Researcher: The target is RutR, an HTH-type transcriptional regulator from Actinomycetes, and the sequence here may be only one domain of it.
Target sequence: MARSTAQARRNEVVEAAIHLFAHSGYHGTKTSAIAEAVGVSQPYLFQLYPTKKAMFIAAWEAACDRIIATLTAAVENTPAEERLAVLATSYDDLVAEDRDLLTIQVHAWAAATSDDEIASATRNGVERLRDLAIEHLGVNRDQATQMIAVMAFYNINASINLDNAEECSVAHLLGDAMK
The binder is a 94-residue minibinder, and its starting sequence serves as the first template.
Starting binder sequence: GYEERRRRHRKILALLKGILERLKVKVKGKGDPEAERIFSEIEGVYYAVAKEPVVDSEDMEDILSMMKKYLKIADQEVGEEFERLVEEEIKHLL

A model of the two together, with the target as the first chain:
Amino acid sequence: MARSTAQARRNEVVEAAIHLFAHSGYHGTKTSAIAEAVGVSQPYLFQLYPTKKAMFIAAWEAACDRIIATLTAAVENTPAEERLAVLATSYDDLVAEDRDLLTIQVHAWAAATSDDEIASATRNGVERLRDLAIEHLGVNRDQATQMIAVMAFYNINASINLDNAEECSVAHLLGDAMK
Amino acid sequence: GYEERRRRHRKILALLKGILERLKVKVKGKGDPEAERIFSEIEGVYYAVAKEPVVDSEDMEDILSMMKKYLKIADQEVGEEFERLVEEEIKHLL
């Protein structure tokens, strides 16, 4: 118990941080709210993660890890010609199940405009997704960039309810863009 | 803009460090190990915050409020003096 307690608490902090940052953004989230959600003191929270920025980056990286792991698992045992469709529907399903994974991306982009360290972490997450596309879909870098652009537009539409979900699914948009 | 916020943040950190150094003498003089433990935890938070080149005013207020809360738990007089010194020396910079 003692050996795994700090790791369990870090995991709980990350889960709370993803949720709170997804709802309130980087600047709008207080570390006191994160501590309250986990049930720890604020000083203990700072022992686990030394700054609000470190908490945000950890939350962003964990969100990226989940997205990458889910998409990778979906395409690994899928025939090459089906991988684009499977990747797209897996992303659609994942963020429908857990909207925080979508909205934290929007807030990461916003926060990155005013903080170089957040920008670097955000860029790394996008690069990992692009590398996944190149490796598993056999697309070139320009095509992988187009996929990211479509996913970014999907995230915008879902955030502001621009178009109906059927017309703006990642699968639909990628099908049109990749042709 | 950014450079002004960085300079203000460094000034706040210098003032806060001075406040904590003065209060540390008072805490040690009372000889309460639990109060010293709590004070050490608050010093840890200070050093964590000091690593950032800029902290938003609202986040700094949240951190100062937490420091006040826990210093009052450690010793009511120390916490009240912390509050007074922050009001006098730091609040106008926020």
Where does the binder sit?

Modeller: On a mostly helical surface of the target. Its greasy part is Pro43 and Phe46, edged by the polar Thr31, Gln42 and Gln47. Beside it, the loop residues Pro50 and Thr51 lead into two positive residues, Lys52 and Lys53. The binder covers this with its second helix, the loop after it and its third helix. Val45, Ile63, Met66 and Tyr70 of the binder cover the greasy part, while Glu52, Glu58, Asp59 and Asp62 bring negative charge to the target's lysines and polar groups. All of this, structures and binding outcomes alike, comes from a structure prediction model; no assay has measured any of it.

Researcher: Take Asp56→Gln + Asp59→Arg, in the loop and at the start of helix 3. Is predicted binding to the target lower or higher after these mutations?

Modeller: Lower, and by a large margin in the prediction, so the template stays as it is. Asp56 hydrogen-bonds to the target's His27, and Gln56 finds no steady partner. Asp59 forms a salt bridge with Lys52, whereas Arg59 hydrogen-bonds to the backbone of Pro50 instead. The binder also shifts, and Glu52 loses its contacts with Thr51. Putting a positive charge near the target's lysines is a likely problem, but the pair doesn't show how much each mutation costs.

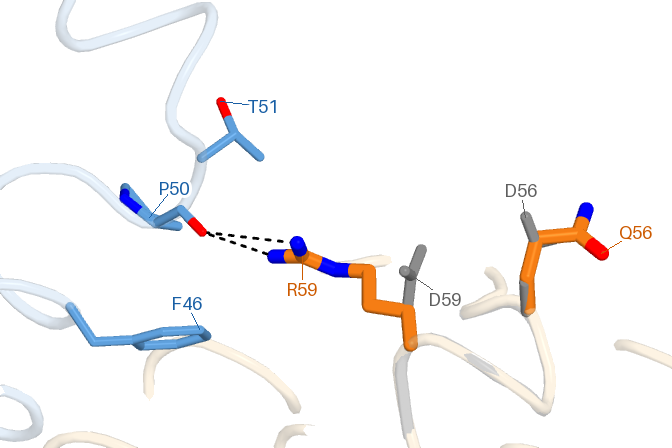
Asp56→Gln + Asp59→Arg near target residues Phe46, Pro50 and Thr51, with the old side chains in gray, the new ones in orange and the target's residues in blue. Each close-up shows one of several predicted models, with close polar atoms joined by dashes; the text follows the consensus of the predictions, so the two can differ.

Researcher: And Asp56→Asn alone, on the same template? Does it strengthen how the binder is expected to hold onto the target?

Modeller: No, binding is predicted to get weaker, and the template is unchanged. Asp56's hydrogen bond to the target's His27 fades to a marginal contact with Asn56. The two side chains are almost the same size, so the lost negative charge is the likely reason.

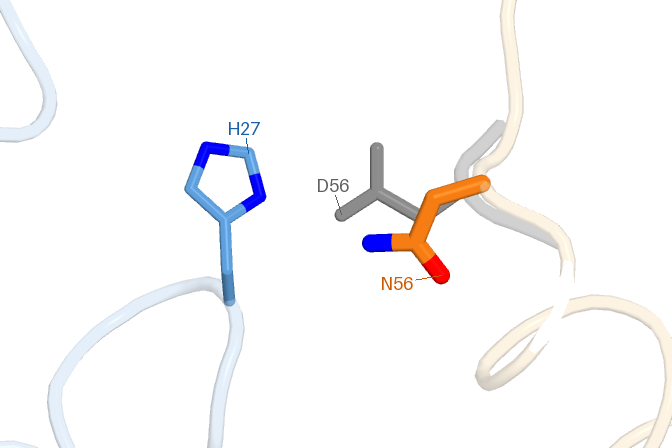
Asp56→Asn beside target residue His27.

Researcher: Tell me what Ala48→Phe, in helix 2, does to predicted affinity for the target.

Modeller: Lowers it, so Ala48 stays in the template. Ala48 touches only Pro50 of the target. Phe48 reaches far more, from Phe46 through to Pro50, yet the binder shifts. Glu52 then loses its hydrogen bond to Thr51 and its salt bridge with Lys53, and Asp59 loses packing against Lys52. The large ring probably gains its own contacts at the expense of its neighbours'.

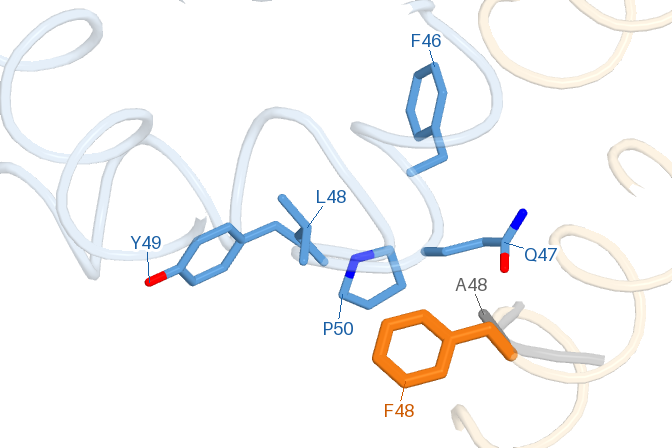
Ala48→Phe near target residues Phe46, Gln47, Leu48, Tyr49 and Pro50.

Researcher: Is the Glu41→Lys + Glu52→Asp design a stronger binder in the predictions?

Modeller: No, it's predicted to be a much weaker one, and the template stands. Glu41, in helix 2, makes only slight contact with the target's Pro43 and Gln47. Glu52, in the loop, does more: it hydrogen-bonds to Thr51 and pairs with Lys53. The model doesn't settle on a reliable placement for the double mutant, so its new contacts can't be read. Lys41 reverses a charge and Asp52 has a shorter reach; either could matter, and nothing here separates them.

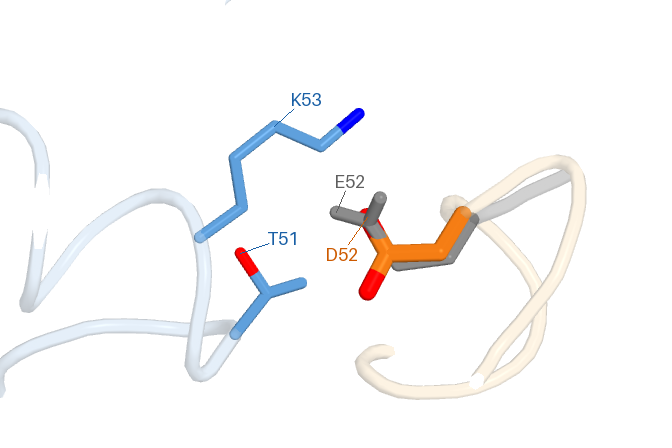
Glu52→Asp near target residues Thr51 and Lys53.

Researcher: Back to position 48, with Ala48→Val. Is predicted binding lower or higher?

Modeller: Higher, so Val48 is carried forward and this design becomes the template. Val48 keeps the contact with the target's Pro50 and adds Gln47. The binder shifts here too: Glu41 and Ile42 now lie against Pro43, and Glu41's backbone hydrogen-bonds to Gln47. Glu52 gives up its bonds to Thr51 and Lys53. A modest gain in greasy bulk seems to suit this spot.

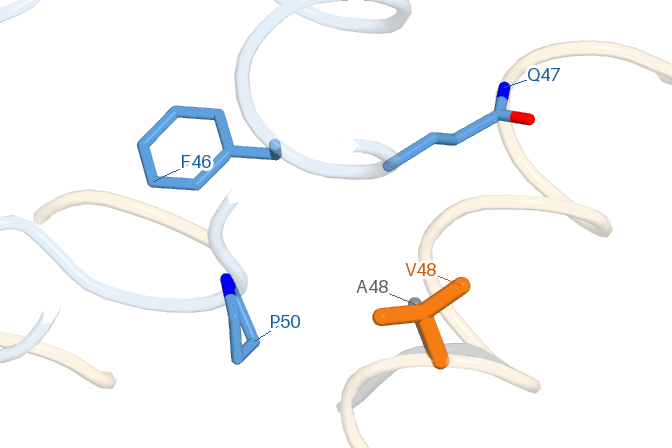
Ala48→Val near target residues Phe46, Gln47 and Pro50.

Researcher: On the Val48 template, does Glu41→Ser + Glu52→Gln strengthen the predicted hold on the target?

Modeller: No, binding is predicted to stay roughly where it was, and the template is kept. Ser41 loses Glu41's contact with the target's Pro43 but keeps the backbone hydrogen bond to Gln47. Gln52 rests against Pro50 just as Glu52 does. Neither glutamate has a charge partner on the target in this pose, which may be why removing both costs so little.

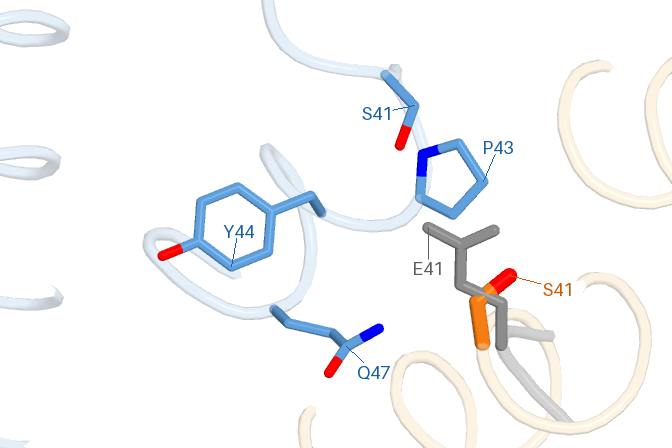
Glu41→Ser near target residues Ser41, Pro43, Tyr44 and Gln47.

Researcher: What does Glu52→Phe + Val55→Leu, both in the loop, do to predicted affinity?

Modeller: Lowers it, by a large margin, and the template is unchanged. The contacts explain little of that. Phe52 still meets the target's Pro50, and Leu55 still meets Thr51, as the original residues do. The one listed loss is Asp59's hydrogen bond to the backbone of Lys52. Extra bulk in the loop may disturb its fit, but that is a guess.

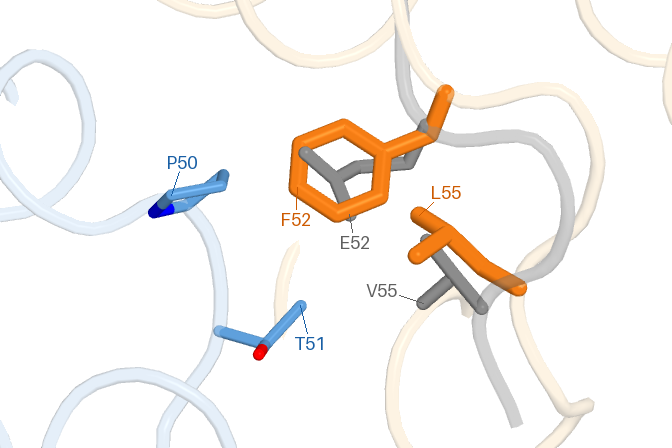
Glu52→Phe + Val55→Leu near target residues Pro50 and Thr51.

Researcher: Is the Val48→Ser + Glu52→Trp design predicted to be a stronger binder?

Modeller: No, it's predicted to be a far weaker one, so Val48 and Glu52 remain. Trp52 is well occupied, touching the target's Phe46, Thr51 and Lys52 and bonding to the backbone of Pro50. Asp59 also regains its salt bridge with Lys52. But Ser48 loses Val48's contacts with Gln47 and Pro50, and as the binder shifts, Glu41 and Ile42 come away from Pro43. The likely cost is the lost helix 2 contact, though the two mutations can't be separated.

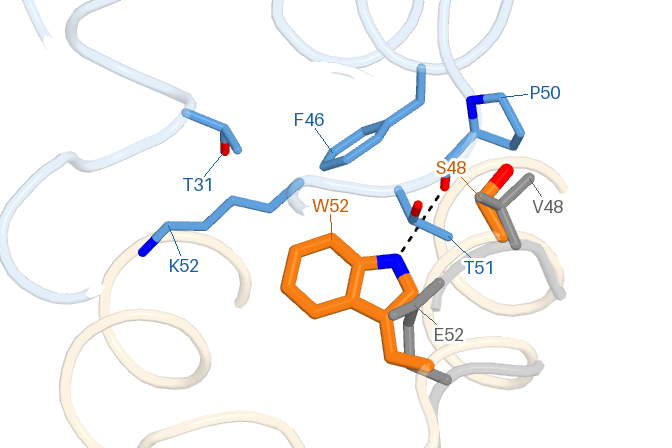
Val48→Ser + Glu52→Trp near target residues Thr31, Phe46, Pro50, Thr51 and Lys52.

Researcher: Now Gly44→Lys in helix 2 with Ile73→Met in helix 3. Is predicted binding lower or higher?

Modeller: Higher, so both mutations are carried forward into a new template. Gly44 has almost no contact with the target, while Lys44 lies along Gln47. Glu41 now hydrogen-bonds to Gln47 but leaves Pro43, and Lys69 loses a hydrogen bond to Gln42. Residue 73 touches nothing steadily, before or after. Lys44's longer side chain is the more visible source of the gain, but Met73 isn't ruled out as a contributor.

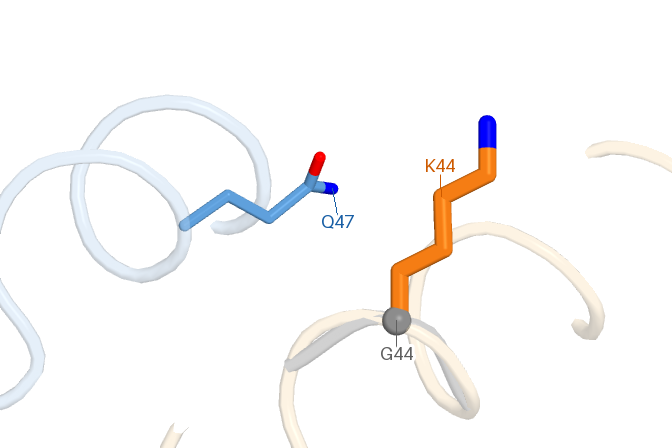
Gly44→Lys beside target residue Gln47.

Researcher: Does Glu52→Gln alone strengthen the predicted hold on the target?

Modeller: No, binding is expected to stay about the same, and the template keeps Glu52. Either side chain rests against the target's Pro50. They are similar in size, and that contact doesn't seem to need a charge.

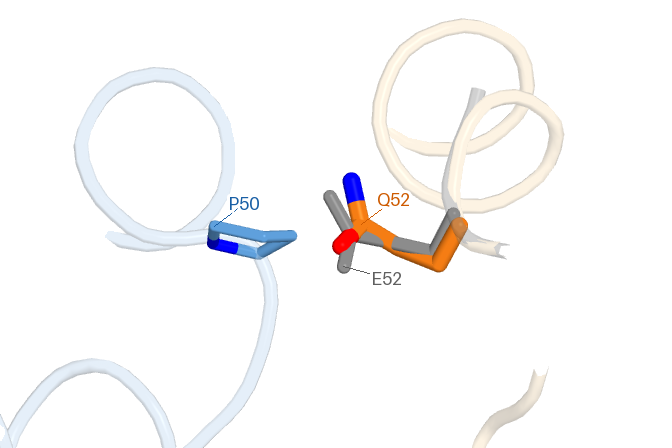
Glu52→Gln beside target residue Pro50.

Researcher: What does Glu52→Gln + Asp62→Glu do to predicted affinity?

Modeller: Leaves it essentially unchanged, so the template stays. Gln52 again sits on the target's Pro50. In helix 3, Asp62 hydrogen-bonds to Thr31; Glu62 keeps that bond and also touches Thr31 and Phe46, while Lys69 regains its bond to Gln42. The acid group is kept, which may matter more than the added length.

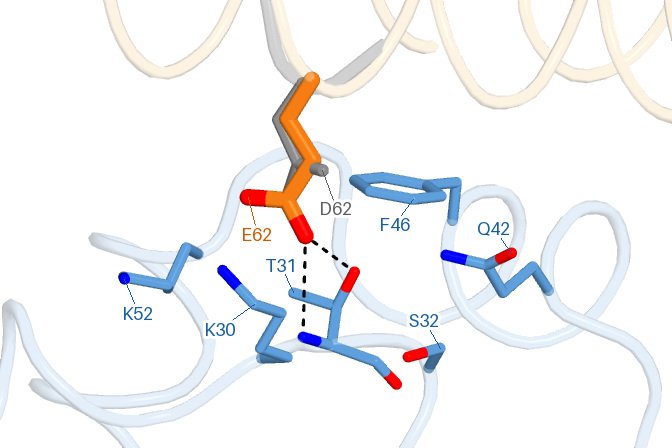
Asp62→Glu near target residues Lys30, Thr31, Ser32, Gln42, Phe46 and Lys52.

Researcher: Is the Val48→Met + Asp62→Ser design predicted to be a stronger binder?

Modeller: No, it's predicted to be a weaker one, and the template is unchanged. Met48 touches the target's Gln47 as well as Pro50, so contact there isn't lost. Ser62, though, drops the hydrogen bond to Thr31 and keeps only faint contact with Thr31 and Phe46. Losing the acid is the likelier cause, but Met48 can't be cleared.

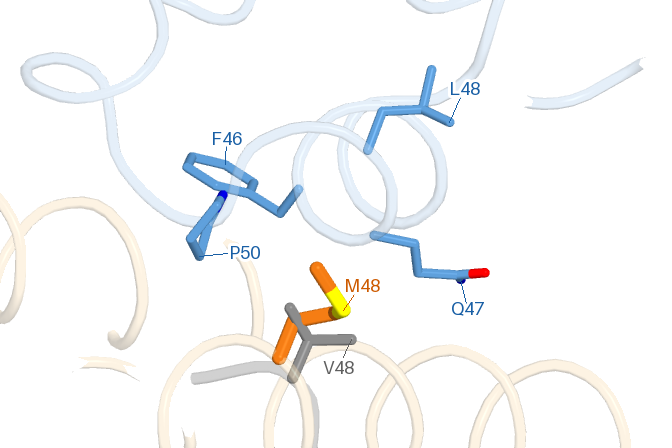
Val48→Met near target residues Phe46, Gln47, Leu48 and Pro50.

Researcher: And Glu58→Val + Tyr70→Phe, both in helix 3? Is predicted binding lower or higher?

Modeller: Lower, so the template keeps both original residues. Glu58 forms a salt bridge with the target's Lys52, and Val58 touches nothing steadily. Asp59 also loses its hydrogen bond to the Lys52 backbone. Phe70 still lies against Gln42 and Pro43, as Tyr70 does. The missing charge pair is the likelier reason, though the loss of tyrosine's hydroxyl could contribute.

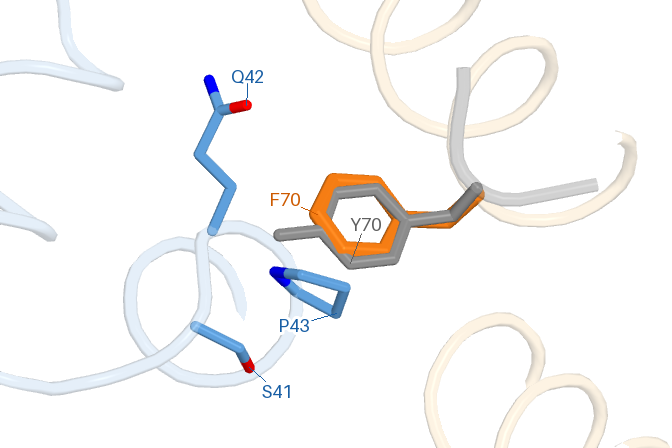
Tyr70→Phe near target residues Ser41, Gln42 and Pro43.

Researcher: Does Ile19→Met + Asp62→Glu strengthen the predicted hold?

Modeller: No, binding is predicted to stay about level, and the template is kept. Residue 19, in helix 1, has no steady contact with the target in either form. Glu62 again keeps the bond to Thr31 and adds contact with Thr31 and Phe46, with no visible benefit.

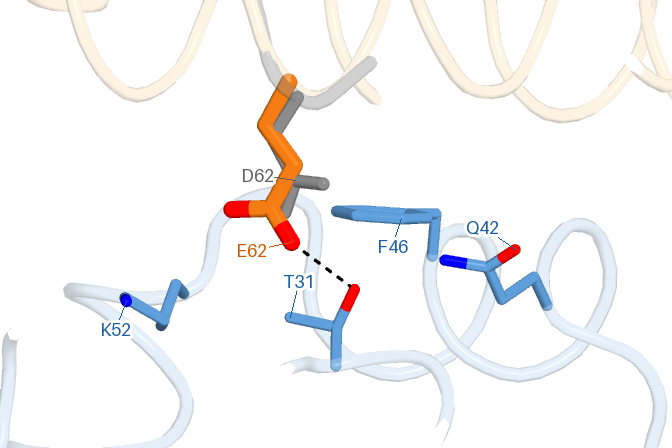
Asp62→Glu near target residues Thr31, Gln42, Phe46 and Lys52.

Researcher: What does Arg22→Lys + Asp62→Glu do to predicted affinity?

Modeller: Leaves it about unchanged, and the template stays. Residue 22, also in helix 1, is away from the target and positive either way. Glu62 makes the same contacts with Thr31 and Phe46 as before, so one acid again seems to stand in for the other.

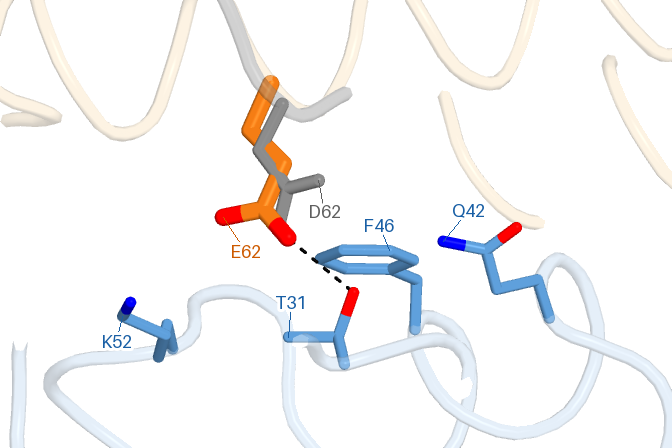
Asp62→Glu near target residues Thr31, Gln42, Phe46 and Lys52.

Researcher: Which design is best overall?

Modeller: The template carrying Ala48→Val, Gly44→Lys and Ile73→Met. It is predicted to bind far better than the starting design.
Final binder sequence: GYEERRRRHRKILALLKGILERLKVKVKGKGDPEAERIFSEIEKVYYVVAKEPVVDSEDMEDILSMMKKYLKMADQEVGEEFERLVEEEIKHLL

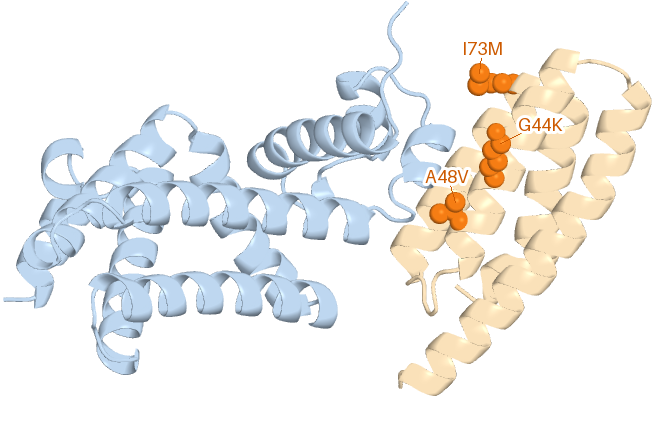
The whole final complex, with the target in pale blue, the binder in pale orange and the side chains that differ from the start as orange spheres.

Researcher: So what does this target want from a binder?

Modeller: The predictions favor a greasy centre with acids around it. Ile42, Val45, Ile63, Met66 and Tyr70 of the binder cover the target's Pro43 and Phe46; of these, only Tyr70 is varied, and only alongside another mutation.

Position 48, against Pro50, favors a mid-sized greasy side chain. Valine beats alanine, and phenylalanine does worse than alanine. Serine and methionine also appear in weaker designs, but each with a second mutation. At position 44, lysine along Gln47 looks useful, with the credit shared with Met73.

Near Lys52 and Lys53, acids are favored. Asp56 is the clearest case, since asparagine alone weakens the prediction; in the final design it pairs with Lys53, despite sitting close to the target's Asp115. Glu58 and Asp59 both engage Lys52, and designs that replace either one do worse, though always with a companion mutation. Position 62 accepts aspartate or glutamate to bond with Thr31, while serine appears only in a weaker pair.

Position 52 tolerates glutamate or glutamine against Pro50. The things to avoid are large aromatics there and a positive charge at position 59: each features in a much weaker design, though never alone. More contact isn't enough by itself, as Phe48 shows; a new side chain also has to leave its neighbours' contacts in place or replace them with good ones.